# Interface replacements in an antibody Fv against a KaiB domain-containing protein

The target is a KaiB domain-containing protein from Thiosulfativibrio zosterae.

Target sequence: MLEMPGVIMYKFRLFYVANKSSESKIAAFKESLQANMIEPWDLELIDVMEKPEIAAENNIFATPTLIRNLPEPVKKLIIDLTKLNDIVLQLTK

Starting Fv, numbered sequentially along each chain: VH: EVQLVESGGGLVQPGGSLRLSCAASGFTFSSYLMHWVRQAPGKGLEWVAATVVRNGRATYADSVKGRFTISADTSKNTAYLQMNSLRAEDTAVYYCARVLLGPERVFGYWGQGTLVTVSS VL: DIQMTQSPSSLSASVGDRVTITCRASQSIDISVAWYQQKPGKAPKLLIYSTSTLQSGVPSRFSGSRSGTDFTLTISSLQPEDFATYYCQQSSYSFTFGQGTKVEIK

Co-folded model of the target and the binder:
Amino acid sequence: MLEMPGVIMYKFRLFYVANKSSESKIAAFKESLQANMIEPWDLELIDVMEKPEIAAENNIFATPTLIRNLPEPVKKLIIDLTKLNDIVLQLTK
Amino acid sequence: EVQLVESGGGLVQPGGSLRLSCAASGFTFSSYLMHWVRQAPGKGLEWVAATVVRNGRATYADSVKGRFTISADTSKNTAYLQMNSLRAEDTAVYYCARVLLGPERVFGYWGQGTLVTVSS
Amino acid sequence: DIQMTQSPSSLSASVGDRVTITCRASQSIDISVAWYQQKPGKAPKLLIYSTSTLQSGVPSRFSGSRSGTDFTLTISSLQPEDFATYYCQQSSYSFTFGQGTKVEIK
Repeated sequence: MLEMPGVIMYKFRLFYVANKSSESKIAAFKESLQANMIEPWDLELIDVMEKPEIAAENNIFATPTLIRNLPEPVKKLIIDLTKLNDIVLQLTK
Repeated sequence: EVQLVESGGGLVQPGGSLRLSCAASGFTFSSYLMHWVRQAPGKGLEWVAATVVRNGRATYADSVKGRFTISADTSKNTAYLQMNSLRAEDTAVYYCARVLLGPERVFGYWGQGTLVTVSS
Repeated sequence: DIQMTQSPSSLSASVGDRVTITCRASQSIDISVAWYQQKPGKAPKLLIYSTSTLQSGVPSRFSGSRSGTDFTLTISSLQPEDFATYYCQQSSYSFTFGQGTKVEIK
């Protein structure tokens, strides 16, 4: 997706392995994005067991891993989903 | 049921000030941004401001920046719009609004509106 | 910022007519559009989001579509309760609304 001039768009990809623990933590992460983001944002969820080719293309060696594809430069974090507020703030500063 | 109820509108002279309130219920207040959208008589909709309820970050339309302040009080489930240095072009019905869940910037919930008239 | 230009500004139609309202984006980028209905003295009501997704409780005679930079709201068979002003809104990057289209039933 092309960046709109004069507007910062945040694009995230979260690579994870689906289970009951990760599902509840992912829901909390979405809520934290919704509650904190003034800027436009989007989140793509990638279950690495369902889409291993996408995980391989992105050099994903651990889960959960979060990639901020926009704005540049790209940032990649192996993340602790229990610290959601800190992660959102870190990625938007 | 999500409810948003605006109050505080009225008649004010140019250069004056007014504070609007938006009482919210039926959802977890701190999980959403709160917005103000206004509509001048016979005119279209104009987004005015948004605030992050949790931490008070705010953004404003250029037309009101420096004059209006959006805020929220989580203990009262209430958002506010402090309007200073009012002008005739600020005359409008002011709605508070909340987005749908998710990243799309779409207003699924609106209050009934409160009228602000700025006139000599 | 992306500006949204609606056309027409007003129209008159009979009950049962197919009505089409167009909202044109000022730039050719990948965006989503929402549509709102507003009746006199009332707050706007969300009809469609994500360009073509009907909000819960909205009659199926309403639909949304896109062709290039043109976004379209269609009412397949106009009903008396559809007398209102309709607004489009760019919902991806900002909160920009179109100018509105007033639909009068004759």

All structures and binding changes are computational predictions, not measurements.

## The CDR-H1 and CDR-L3 contacts

The first variant makes heavy S31D + light Y93P in the starting Fv, which is the template until a better design replaces it. Heavy Ser31 hydrogen-bonds through its backbone to target Gln34, and light Tyr93 lies against target Met4, Val7 and Met9. Think of the pair as a predicted downgrade to binding. No reliable pose emerges, but proline may cover those nonpolar residues less well than tyrosine.

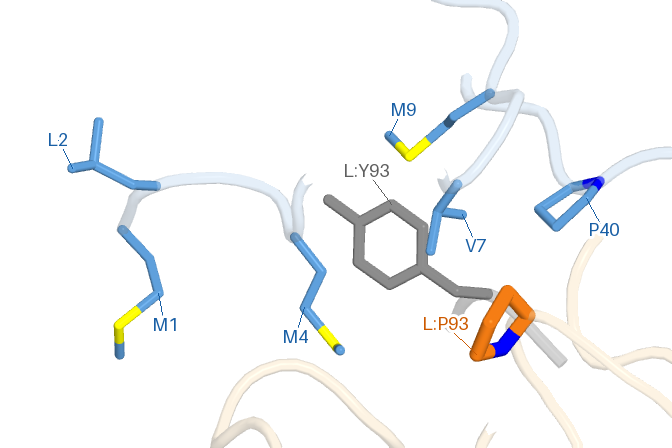
Light Y93P is shown near target Met4, Val7 and Met9, with the old side chain gray, the new one orange and target residues blue. The close-ups each come from a single predicted structure, whose polar contacts are dashed; the text follows the consensus of the predictions, so the two can differ.

In heavy S30E + R105F, the original Ser30 grazes target Ala35, while Arg105 in CDR-H3 hydrogen-bonds to the backbone of target Ile38 and rests on Pro40. With these replacements, the binder may well bind far less avidly, the model predicts. The pose is uncertain, though phenylalanine's inability to donate a side-chain hydrogen bond could contribute.

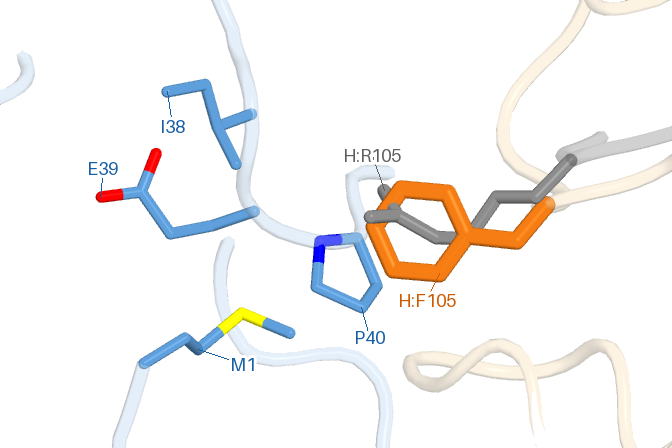
Heavy R105F is shown with target Ile38, Glu39 and Pro40.

## The heavy loops along target Gln34 to Glu39

Heavy S31A + R57I + G102T alters Ser31 and Gly102, whose backbones bond to target Gln34, and Arg57 in CDR-H2. This arginine bonds to the target's Asn36 backbone, leans on Ile38 and forms a salt bridge with Glu39. In this model, the combination appears to leave the binder much worse at binding. Its contacts are unresolved, but isoleucine cannot supply arginine's polar interactions, a plausible cost.

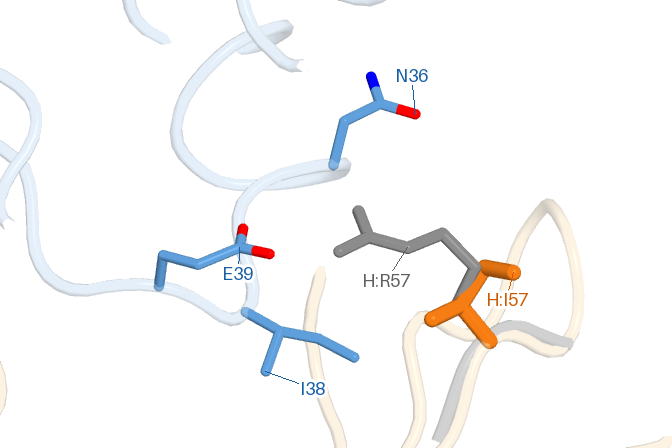
Heavy R57I is overlaid on the template's pose beside target Asn36, Ile38 and Glu39.

Heavy R57L + light I29F changes the same arginine and an isoleucine that contacts target Met4. Think of this as a large downgrade to computed binding. The complex cannot be placed confidently; the missing charge, crowding near target Met4, or both may be responsible.

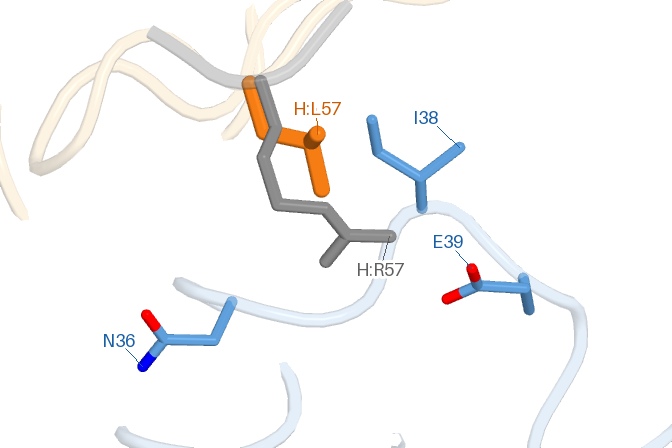
Heavy R57L is superimposed on the template's pose near target Asn36, Ile38 and Glu39.

Heavy Y32L + light S92M replaces a tyrosine lying against target Gln34 and a serine that just reaches target Pro40. With both, the modelled binder may well hold the target far less avidly. No dependable geometry explains this, although leucine might substitute poorly for a flat ring, or methionine might lack room.

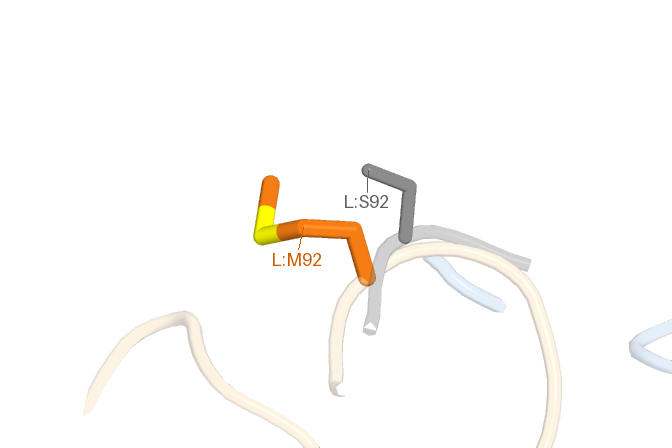
Light S92M is shown, with no target residue close enough to be drawn.

Heavy R54K + R57Q + light Y93E involves heavy Arg54, which rests on target Ala35, along with the arginine paired with target Glu39 and the tyrosine covering target Met4, Val7 and Met9. In this model, the set appears to leave binding much poorer. The pose is unsettled. Losing the salt bridge and putting a charge against nonpolar residues are both possible causes.

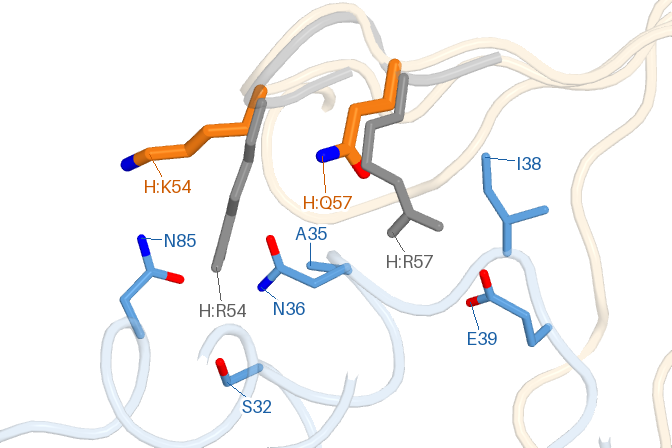
Heavy R54K + R57Q is laid onto the template's pose near target Ala35, Asn36, Ile38 and Glu39.

In heavy Y32F + L33P + light Q27M, the outgoing tyrosine contacts target Gln34, the leucine spans target Ala35, Met37 and Ile38, and the glutamine skims target Met4. Think of the trio as a predicted upgrade to binding; it becomes the template.

Heavy Phe32 keeps the contact with target Gln34, while heavy Pro33 retains only Ala35. Heavy Ala50 now meets target Ile38, and heavy Arg105 bonds to the target's Met37 backbone. Light Met27 settles against target Met4 as light Ile2 and Tyr93 leave it. Methionine packing or a reshaped CDR-H1 may help, but neither is isolated.

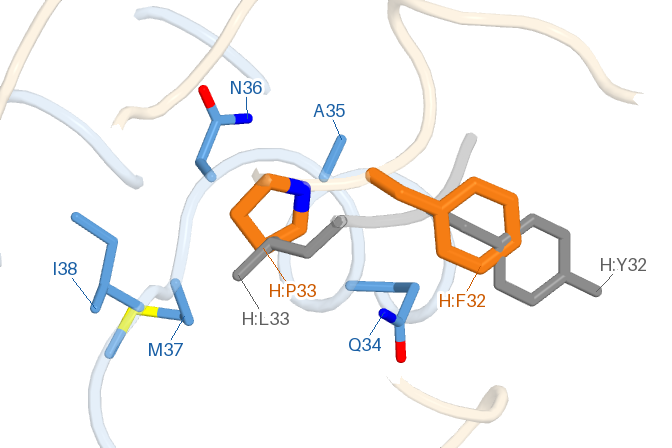
Heavy Y32F + L33P is shown with target Gln34, Ala35, Met37 and Ile38.

## CDR-H3 and the surrounding loops

Heavy R105L + light Y93D removes an arginine that bonds to the target's Met37 backbone and lines Ile38 to Pro40, plus a tyrosine now covering target Leu2, Val7 and Met9. With this pair, the binder may well bind less avidly, according to the prediction. Heavy Leu105 only brushes target Ile38, and light Asp93 keeps just Met9, suggesting losses in both hydrogen bonding and nonpolar coverage.

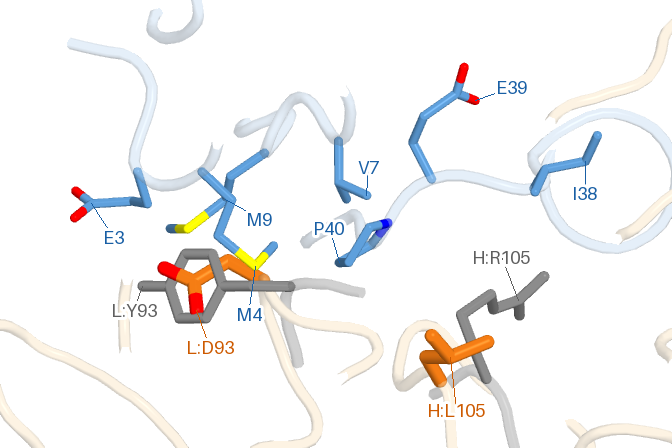
Heavy R105L + light Y93D is shown with target Val7, Met9 and Ile38 to Pro40.

Heavy P33W + N55V replaces the proline on target Ala35 and an asparagine in slight contact with target Asn36 and Leu89. In this model, the variant appears far worse at binding. It has no trustworthy pose; tryptophan may be too large for a site that accepts leucine and proline.

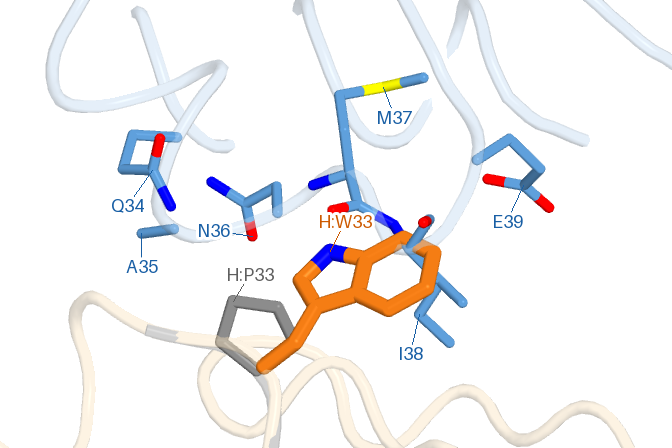
Heavy P33W is overlaid on the template's pose along target Gln34 to Glu39.

Before heavy F32Y + R54A + P103D, Phe32 contacts target Gln34 and Pro103 contacts target Trp41. Arg54 pairs with target Glu31, rests on Ala35 and bonds to Asn85. Think of these replacements as roughly neutral for predicted binding; the template stays. Heavy Ala54 has no persistent contact, and Tyr32 and Asp103 touch the target only lightly. Gains elsewhere, including heavy Pro33 against target Ile38, may compensate.

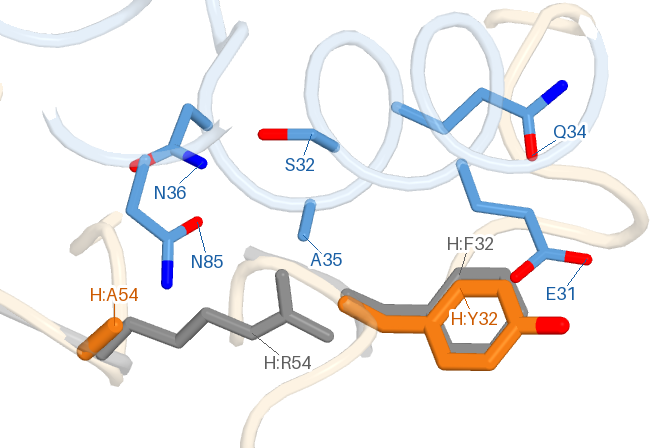
Heavy F32Y + R54A is shown with target Glu31, Gln34, Ala35 and Asn85.

Heavy L101P + G102H changes two neighbours at target Gln34, where the leucine provides packing and the glycine a backbone hydrogen bond. With these replacements, the modelled binder may well bind far more avidly, and it becomes the template.

Heavy His102 preserves that bond, lies against target Trp41 and hydrogen-bonds to its backbone, while heavy Pro103 leaves Trp41. Heavy Pro101 scarcely reaches target Gln34 but may stiffen the loop. Histidine's polar ring probably suits a site offering both an aromatic surface and an accessible backbone.

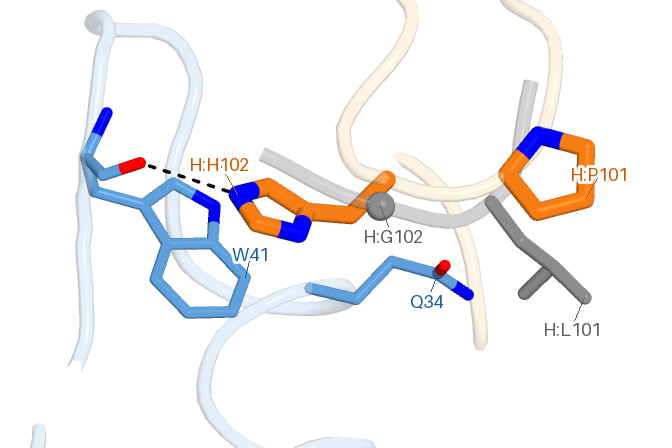
Heavy L101P + G102H is shown with target Gln34 and Trp41.

## CDR-H2 and the other contacts around target Ile38

Heavy S31P + A50D + R57L replaces a serine bonded to target Glu31 and Gln34, an alanine against target Ile38, and the arginine engaging target Asn36, Glu39 and Thr92. In this model, the changes appear to leave binding much weaker. Without a credible pose, possible reasons include a distorted CDR-H1, a charge beside nonpolar Ile38 and the lost salt bridge.

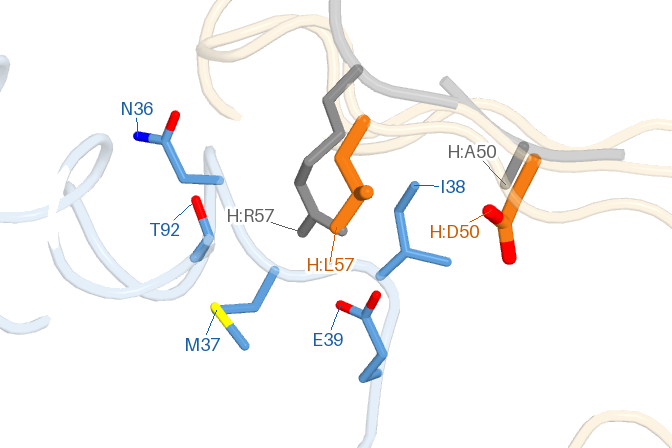
Heavy A50D + R57L is laid onto the template's pose near target Asn36, Ile38, Glu39 and Thr92.

Heavy A58W + H102L exchanges an alanine at the edge of target Ile38 and the histidine engaging target Gln34 and Trp41. Think of this as a large expected downgrade to binding. Heavy Trp58 reaches target Met1, Leu2 and Glu3, but heavy Leu102 loses both hydrogen bonds, and light Ile2 and Ile29 leave target Met4. The new packing apparently cannot offset these losses.

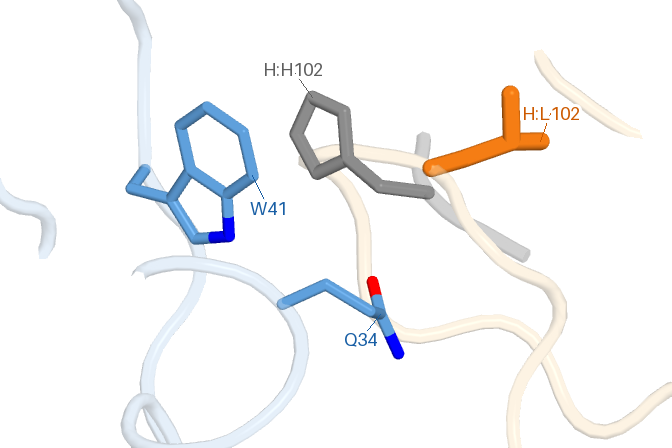
Heavy H102L is shown with target Gln34 and Trp41.

In heavy T51S + N55H + light Y93D, the original threonine grazes target Ile38, the asparagine bonds to target Asn36 and contacts Leu89, and the tyrosine covers target Leu2, Met4, Val7 and Met9. With this set, predicted binding may well be less avid. Heavy Ser51 remains peripheral, heavy His55 keeps target Leu89 without the Asn36 bond, and light Asp93 retains only Val7. Reduced nonpolar coverage again seems a likely contributor.

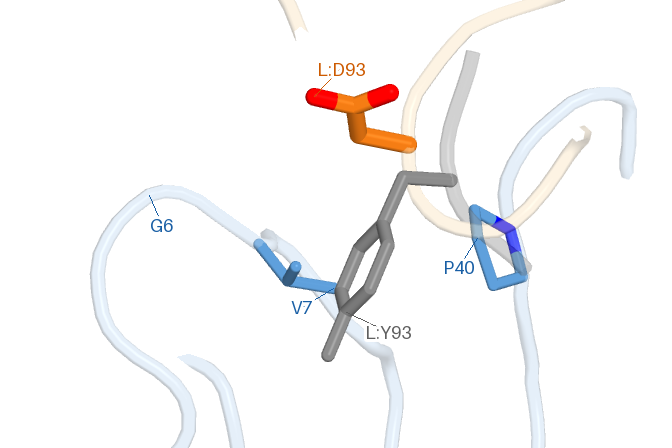
Light Y93D is shown near target Gly6, Val7 and Pro40, with the template laid onto the variant's pose.

Heavy F32Y + R57L + H102G alters the ring on target Gln34, the arginine at target Asn36, Glu39 and Thr92, and the histidine at target Gln34 and Trp41. In this model, the variant appears much worse at binding. Heavy Tyr32 and Gly102 still engage target Gln34, but heavy Leu57 merely skims Ile38. Heavy Pro103 takes over at target Trp41, seemingly too little to make up for the arginine and histidine.

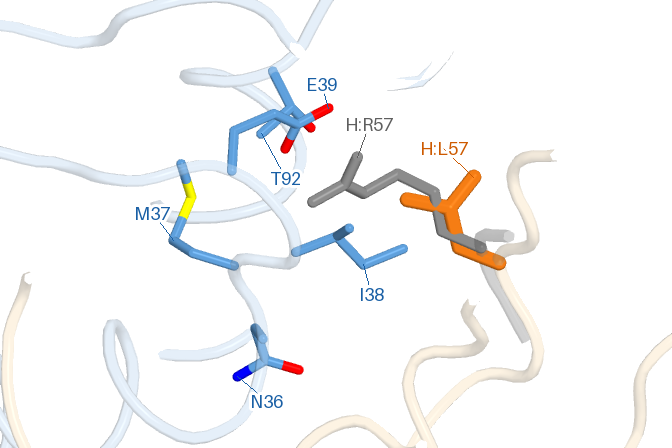
Heavy R57L is shown with target Asn36, Ile38, Glu39 and Thr92.

Heavy A58Y + R105K replaces the alanine bordering target Ile38 and the arginine that bonds to the target's Ile38 and Glu39 backbones and rests on Pro40. Think of the pair as a large downgrade to modelled binding. Heavy Tyr58 gains packing and a backbone bond with target Leu2. Heavy Lys105 bonds to the target's Met37 backbone instead, and heavy His102 loses its bond to Trp41. Charge alone may not reproduce arginine's branched hydrogen bonding, although a bulky residue at heavy position 58 could also be responsible.

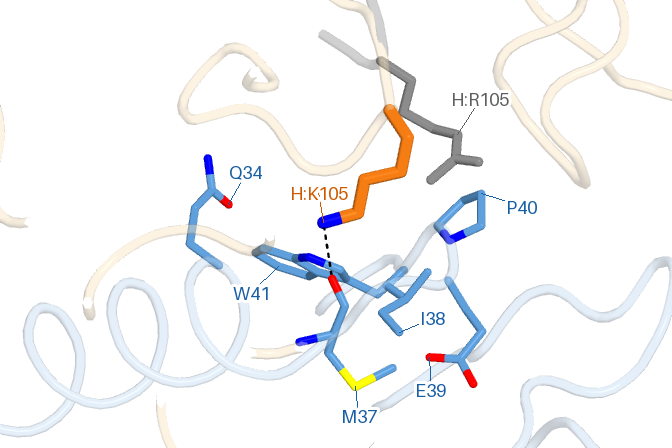
Heavy R105K is shown with target Met37 to Trp41.

## The whole interface

The best design carries heavy Y32F + L33P + L101P + G102H + light Q27M and is predicted to bind far better than the starting Fv, with a confidently modelled interface.

Final sequence: VH: EVQLVESGGGLVQPGGSLRLSCAASGFTFSSFPMHWVRQAPGKGLEWVAATVVRNGRATYADSVKGRFTISADTSKNTAYLQMNSLRAEDTAVYYCARVLPHPERVFGYWGQGTLVTVSS VL: DIQMTQSPSSLSASVGDRVTITCRASMSIDISVAWYQQKPGKAPKLLIYSTSTLQSGVPSRFSGSRSGTDFTLTISSLQPEDFATYYCQQSSYSFTFGQGTKVEIK

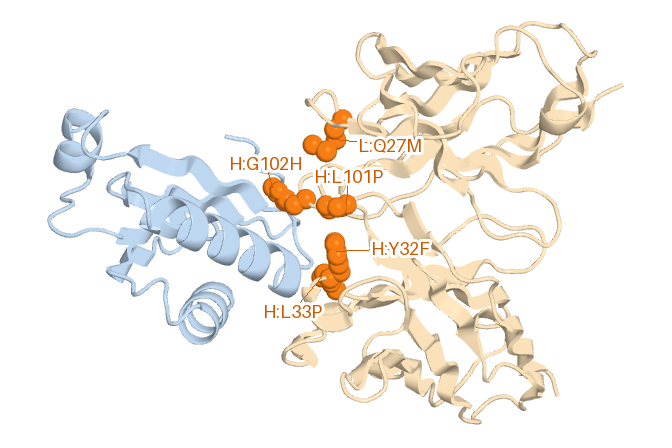
The final complex is shown with the target pale blue, the binder pale orange and side chains that differ from the start as orange spheres.

The predictions favor hydrogen bonding to the target backbone from Asn36 to Trp41 by heavy Arg57, Arg105 and His102, with Arg57 also pairing with Glu39 and His102, preceded by Pro101, lying against Trp41. They favor an aromatic ring at heavy position 32 against target Gln34, and compact, nonpolar residues at heavy 33 and 50 around target Ile38. Light Tyr93, Met27, Ile29 and Ile2 supply hydrophobic cover for the target's N-terminal segment. Heavy Arg54 and Pro103 seem more negotiable.

The predictions disfavor replacing heavy Arg57, Arg105 or His102, placing acids or proline at light 93, and adding large rings at heavy 33 or 58. Because every variant combines replacements, each single-position preference remains an inference.